# Antibody edits against the DprA winged helix domain

A proline, set in a loop just beyond a helix, marks this site on the DprA winged helix domain-containing protein from Acidithiobacillus. The binder is an antibody Fv. Every structure and binding outcome here is computed, not measured.

Target sequence: MDRLTLQDRDRVIACLRAGPMTVAEISKQLHLSASRINNIILDMERHSQVHALRCVKSIRGHPVNLWALKTIPLEHTQ

Starting design: VH: EVQLVQSGAEVKKPGESLKISCKGSGYTFTIYFMHWVRQAPGQRLEWMGSILSDTGNPAYNQKFKDRFVFSLDTSVSTAYLQISSLKAEDTAVYYCARQPTIEDIYWGQGTTVTVSS VL: DIQMTQSPSSVSASVGDRVTITCSASQGIGKYLNWYQQKPGKAPKLLIYHASYLQSGVPSRFSGSGSGTDFTLTISSLQPEDFATYYCQYNGASSRTFGGGTKLEIK

Modelled complex:
Amino acid sequence: MDRLTLQDRDRVIACLRAGPMTVAEISKQLHLSASRINNIILDMERHSQVHALRCVKSIRGHPVNLWALKTIPLEHTQ
Amino acid sequence: EVQLVQSGAEVKKPGESLKISCKGSGYTFTIYFMHWVRQAPGQRLEWMGSILSDTGNPAYNQKFKDRFVFSLDTSVSTAYLQISSLKAEDTAVYYCARQPTIEDIYWGQGTTVTVSS
Amino acid sequence: DIQMTQSPSSVSASVGDRVTITCSASQGIGKYLNWYQQKPGKAPKLLIYHASYLQSGVPSRFSGSGSGTDFTLTISSLQPEDFATYYCQYNGASSRTFGGGTKLEIK
Repeated sequence: MDRLTLQDRDRVIACLRAGPMTVAEISKQLHLSASRINNIILDMERHSQVHALRCVKSIRGHPVNLWALKTIPLEHTQ
Repeated sequence: EVQLVQSGAEVKKPGESLKISCKGSGYTFTIYFMHWVRQAPGQRLEWMGSILSDTGNPAYNQKFKDRFVFSLDTSVSTAYLQISSLKAEDTAVYYCARQPTIEDIYWGQGTTVTVSS
Repeated sequence: DIQMTQSPSSVSASVGDRVTITCSASQGIGKYLNWYQQKPGKAPKLLIYHASYLQSGVPSRFSGSGSGTDFTLTISSLQPEDFATYYCQYNGASSRTFGGGTKLEIK
């Protein structure tokens, strides 16, 4: 995973830390293409970092995943 | 300590505009959502939307997509809510809330806005 | 959009009582639900996040449970300082709906 992809992955994680999101929602928030976000999400899923919480309908009626971090980060102050 | 300090109370007439500030301290260099929440007298809390610190991109609740503008100046750690064409129904307390994570939500003290003819 | 229905709208109880407040979501929201306490003239205070996690500094008499659509907030032994309005909230990124609130009054 190249350096730019790692930077965008951290931004995706930061969004998901506040709650579950679809790829379209993350794409809009980060001003990154849905294709790029989807690639990041699929890579994170392969590494067990995210999971589909449930399936929802997009505005066009297609089923899409609502993604969430696989473990809720209960981070200590460090 | 994380603190959010909002600008003072406003008394306005219909048709005027205002800009509420929310100055944060006790944090830097992190990605967070800044939320705006309003509460009309005797009513429930109402999420208006948010702005992402990373991009400055706002996301609005559909009810608040008109007349309400969120902005963020990260150089002074200050978020803004601008309301144009004020209506009597905009009378409420407006809160900012900073959320870097699901468990870290920090609220401003609220800004009381009164809109009366 | 997710609608949050909160019950009861008000409750009158005595110090020492056990109080239970419920919240129902119109669709499954997993455990993405917060509980807030709000006293008159004050900003909301986060009590419970992710359905059941107690926020730092919140007394252990508060607890939350539930998953999916049905959630509860319980105060095991009511104290005078617990007089407030309680709100549940779905904590999604683009839909952060609050319940209608439950006003807790001390008899």

Numbering runs sequentially along each chain. Binder residues are marked heavy-chain or light-chain, and each variant is built on and compared with the incumbent, the best design so far.

## Heavy-chain D54G and light-chain G28A

Heavy-chain D54 forms a salt bridge with target R11, and the backbone of light-chain G28 hydrogen-bonds to target R54. With D54G and G28A, predicted affinity decreases relative to the starting design, which remains the incumbent.

No reliable pose emerges. Losing the charge pair is a plausible cause, though alanine may also restrict a backbone shape that glycine allows.

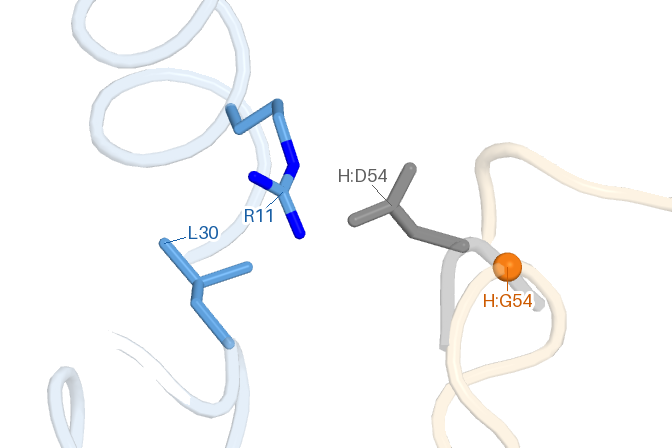
Heavy-chain D54G near target R11 and L30, overlaid on the earlier pose, with the old side chain gray, the new one orange and target residues blue. The close-ups each come from a single predicted structure, whose polar contacts are dashed; only those that persist from model to model count as bonds in the text.

## Heavy-chain F33V and L52Q

Heavy-chain F33 rests against target C15, A18 and Q29, and heavy-chain L52 also meets Q29. The F33V and L52Q variant is predicted to lose much of its affinity and is dropped.

The model cannot place it confidently. Shrinking the ring and making its neighbor polar probably weakens a shared nonpolar patch.

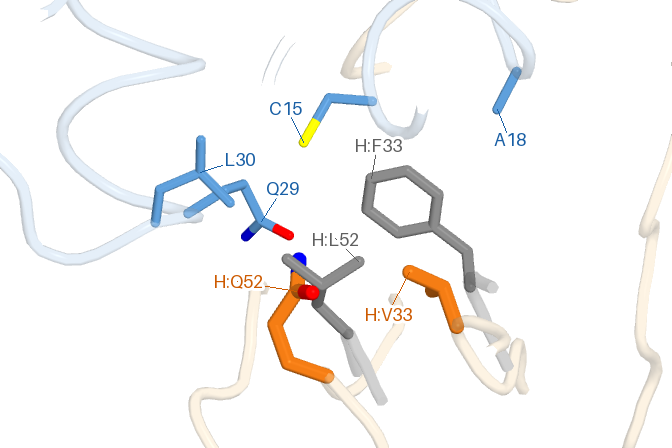
Heavy-chain F33V and L52Q overlaid on the earlier pose, with target C15, A18, Q29 and L30.

## Heavy-chain P100A and T101D

In the third heavy-chain loop, P100 only grazes target A14 and R17, while T101 lies against R17. The P100A and T101D variant looks like a large improvement in predicted affinity and becomes the incumbent.

Heavy-chain D101 still lies against R17, and heavy-chain A100 grazes it. Heavy-chain T55 gains contact with target H31, and the heavy-chain N57 backbone bonds to target Q29. Aspartate may suit the nearby positive charge, although no salt bridge appears, and removing proline may relax the loop. Neither edit can take sole credit.

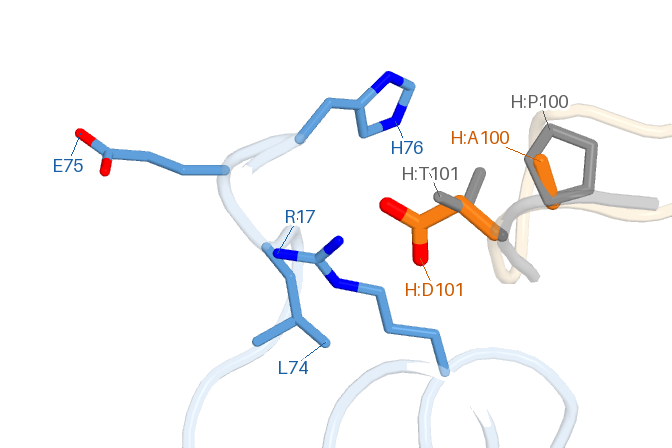
Heavy-chain T101D and P100A with target R17, L74, E75 and H76.

## Heavy-chain F33V and light-chain A93S

Heavy-chain F33 covers target C15 and A18. Light-chain A93 touches target M21 and shares a backbone hydrogen bond with target P20. In silico, F33V with A93S should sharply lower affinity, so the incumbent stays.

The pose is again uncertain. A second large loss involving F33V suggests that valine is too small, though the serine could contribute.

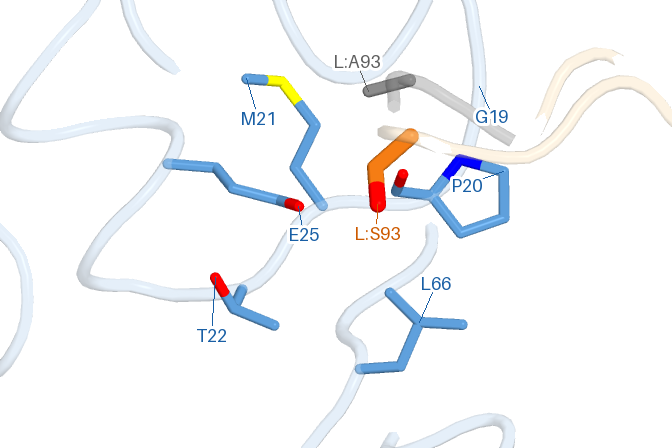
Light-chain A93S overlaid on the earlier pose, with target G19, P20, M21, T22, E25 and L66.

## Heavy-chain D101G and light-chain S94R

Heavy-chain D101 contacts target R17, and light-chain S94 hydrogen-bonds to target E25. The modelled complex bearing D101G and S94R is likely looser than the incumbent's, and neither edit is kept.

Glycine hardly reaches R17, while arginine lies against E25 without a hydrogen bond or salt bridge. Both sites seem to lose something: an opposite charge need not replace a well-placed hydroxyl.

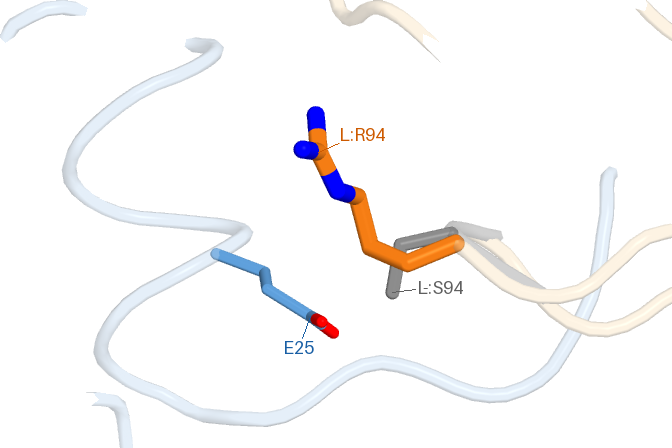
Light-chain S94R beside target E25.

## Heavy-chain D101K and light-chain Y90R

Heavy-chain D101 sits against target R17, while light-chain Y90 brushes target P20, R54 and L66. With D101K and Y90R, computed affinity falls, and the incumbent stands.

Lysine still meets R17, but the new arginine only skims L66. The pose shifts, breaking the bonds from light-chain G28 to R54 and light-chain A93 to P20. Adding positive charges near target arginines may be responsible.

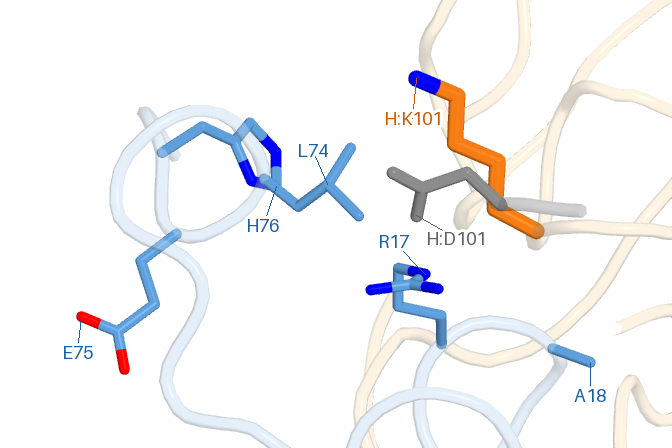
Heavy-chain D101K with target R17, A18, L74, E75 and H76.

## Heavy-chain N57S and D104H

Heavy-chain N57 hydrogen-bonds to the target K28 backbone, bonds through its own backbone to target Q29, and touches target H31. Heavy-chain D104 has no steady contact. The N57S and D104H variant gains predicted affinity and takes over as incumbent.

Serine preserves those interactions and also nestles against Q29, while heavy-chain Q99 gains a hydrogen bond to the target A18 backbone. The shorter side chain may fit more closely. Heavy-chain H104 makes no steady contact either, so any contribution from it is probably indirect.

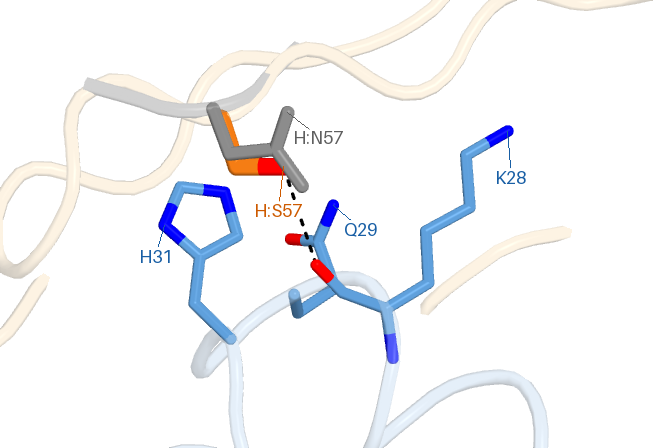
Heavy-chain N57S with target K28, Q29 and H31.

## Heavy-chain T55H and E103S

Heavy-chain T55 hydrogen-bonds to the target Q29 backbone and fits against target L30 and H31. Heavy-chain E103 has no lasting contact. In the prediction, T55H with E103S looks like a large step backward and is set aside.

Histidine loses the bond and merely brushes H31, and the serine makes no steady contact. The ring is probably too bulky for the threonine's niche.

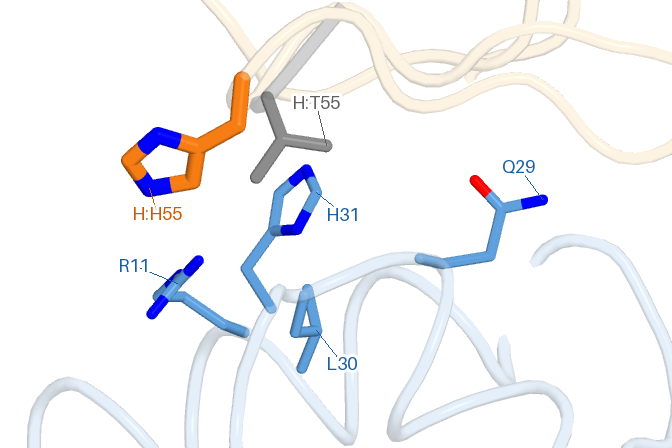
Heavy-chain T55H with target R11, Q29, L30 and H31.

## Heavy-chain S57N and light-chain G30T

Heavy-chain S57 bonds to target K28 and Q29 and lies against Q29 and H31, while light-chain G30 skims target L53. In silico, S57N with G30T should lower affinity, leaving the incumbent in place.

Asparagine adds a bond to the Q29 backbone but gives up the close packing. Threonine settles against L53, while light-chain A93 loses contact with target G19. This fits a preference for serine at heavy-chain 57 without isolating it.

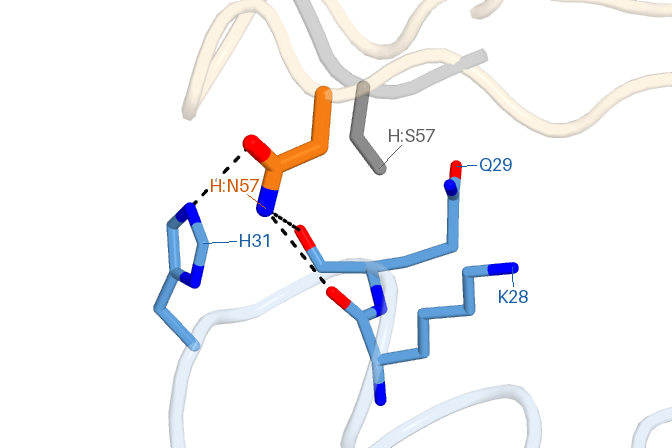
Heavy-chain S57N with target K28, Q29 and H31.

## Heavy-chain F33K and light-chain Y49M

Heavy-chain F33 covers target C15 and A18, whereas light-chain Y49, in the framework, has no steady target contact. The predicted complex bearing F33K and Y49M is likely far looser, and the variant is discarded.

No trustworthy pose results. Lysine probably suits this nonpolar patch poorly, and like valine it lacks the ring's broad face.

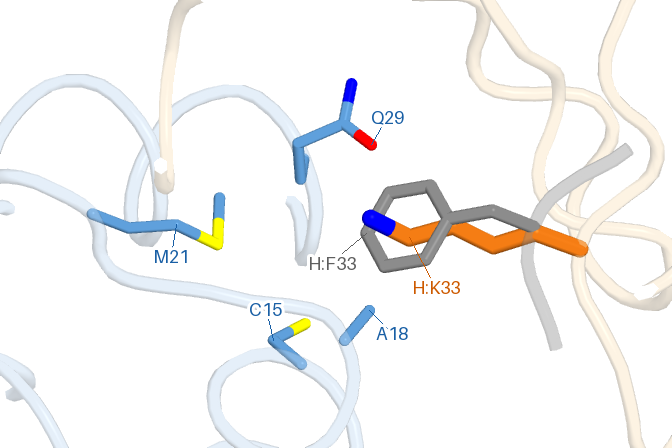
Heavy-chain F33K overlaid on the earlier pose, with target C15, A18, M21 and Q29.

## Light-chain Y90N and G92D

Light-chain Y90 lightly touches target P20, R54 and L66, and light-chain G92 grazes P20. With Y90N and G92D, predicted affinity decreases, so the incumbent holds.

Aspartate forms a salt bridge with R54, but asparagine makes no steady contact and light-chain A93 leaves target G19. The charge pair may not repay a disturbance of the loop's shape.

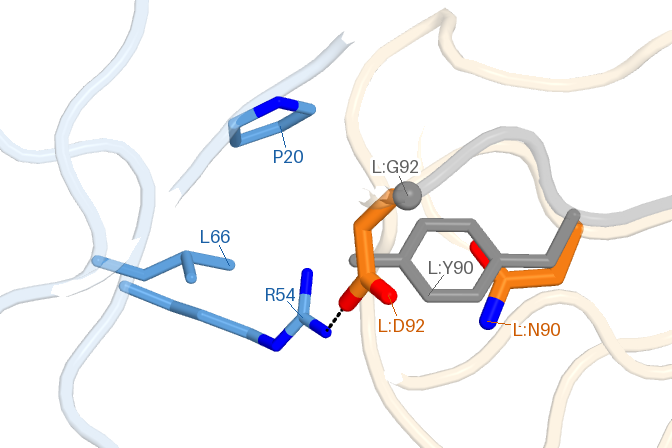
Light-chain G92D and Y90N with target P20, R54 and L66.

## Light-chain Y53F and R96M

Light-chain Y53 leans on target L74, and light-chain R96 hydrogen-bonds to the target A18 backbone. The Y53F and R96M variant suffers a large predicted loss of affinity and is not kept.

Neither new residue holds a contact. The pose moves, separating heavy-chain I31 from target R11 and breaking the bond between light-chain S94 and target E25. Methionine cannot donate arginine's hydrogen bond, a likely cause, though the missing tyrosine hydroxyl may matter too.

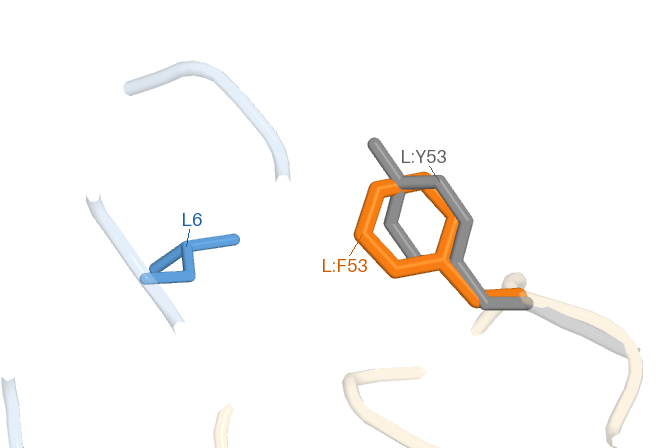
Light-chain Y53F with target L6, the old binder overlaid on the new pose.

## Heavy-chain D54K and T55D

Heavy-chain D54 pairs with target R11, and heavy-chain T55 engages target Q29, L30 and H31. Computationally, D54K with T55D looks like a major setback, and the incumbent remains.

Lysine makes no steady contact. The new aspartate takes over the R11 salt bridge but abandons the threonine's interactions, and heavy-chain I31 loses R11. Relocating the bridge apparently cannot make up for those losses.

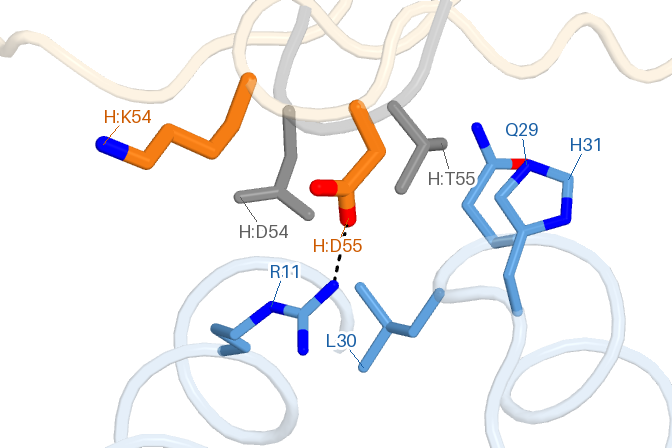
Heavy-chain T55D and D54K with target R11, Q29, L30 and H31.

## Heavy-chain A59L and light-chain Y32F

Heavy-chain A59 just reaches target Q29, while light-chain Y32 spreads across target G19, P20, L53 and A68. In silico, A59L with Y32F should reduce affinity, and neither edit goes forward.

Leucine still only grazes Q29. Phenylalanine keeps the tyrosine's contacts except G19, which light-chain A93 also loses, while heavy-chain I102 gains target A18. The hydroxyl may help seat the ring, although leucine's bulk could also be responsible.

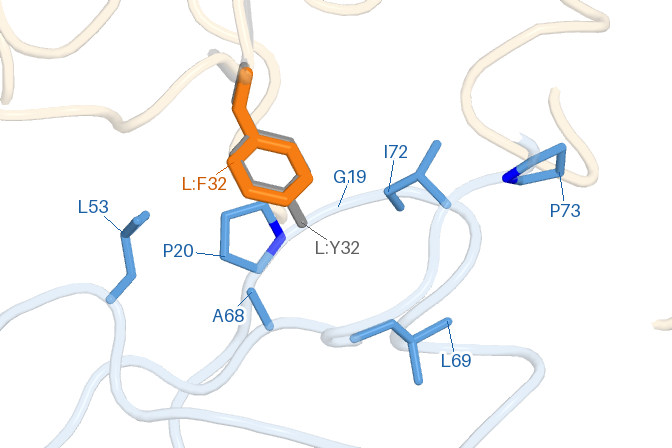
Light-chain Y32F with target G19, P20, L53, A68, L69, I72 and P73.

## Heavy-chain I102A and light-chain A93G

Heavy-chain I102 and light-chain A93 make backbone-to-backbone hydrogen bonds with target R17 and P20, respectively, and A93 also touches target G19 and M21. The modelled complex bearing I102A and A93G is likely about as tight as the incumbent's, which is retained.

Both bonds survive, as they need no side chain. Glycine loses the G19 and M21 contacts, perhaps offset by heavy-chain E103 reaching target L74 and light-chain Y32 bonding to the target L69 backbone.

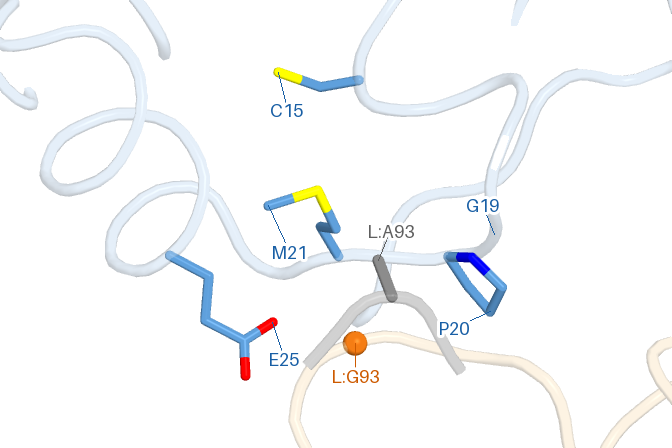
Light-chain A93G with target C15, G19, P20, M21 and E25.

## What this target wants

The best design carries heavy-chain N57S, P100A, T101D and D104H. It has a confidently modelled interface and is predicted to bind far better than the starting design.

Final design: VH: EVQLVQSGAEVKKPGESLKISCKGSGYTFTIYFMHWVRQAPGQRLEWMGSILSDTGSPAYNQKFKDRFVFSLDTSVSTAYLQISSLKAEDTAVYYCARQADIEHIYWGQGTTVTVSS VL: DIQMTQSPSSVSASVGDRVTITCSASQGIGKYLNWYQQKPGKAPKLLIYHASYLQSGVPSRFSGSGSGTDFTLTISSLQPEDFATYYCQYNGASSRTFGGGTKLEIK

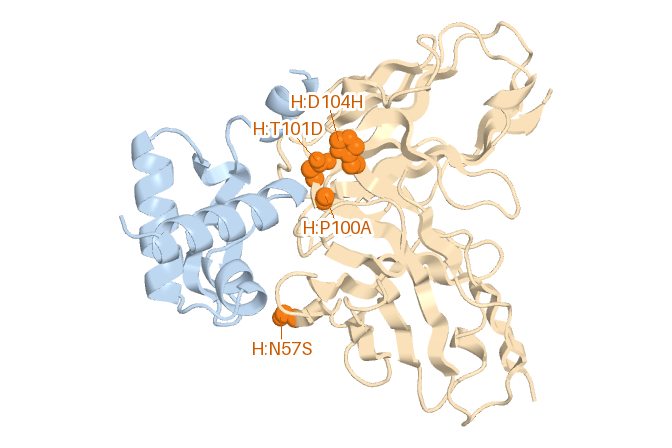
The final complex, target pale blue and binder pale orange, with side chains that differ from the start as orange spheres.

Because edits come in pairs, individual preferences remain inferences. On the heavy chain, the predictions favor aromatic F33 over target C15 and A18, with nonpolar L52 alongside. They favor acidic D54 and D101 beside target R11 and R17, and small hydroxyl-bearing T55 and S57 along target K28 to H31.

On the light chain, they favor Y32 across the target P20 region, Y53 on target L74, and hydrogen-bond donors S94 and R96 for target E25 and the A18 backbone. Heavy-chain 102 and light-chain 93 bond through their backbones and appear to tolerate smaller residues.

The predictions argue against shrinking or charging heavy-chain F33, placing positive charge beside the target's arginines, and trading established packing and hydrogen bonds for a new salt bridge.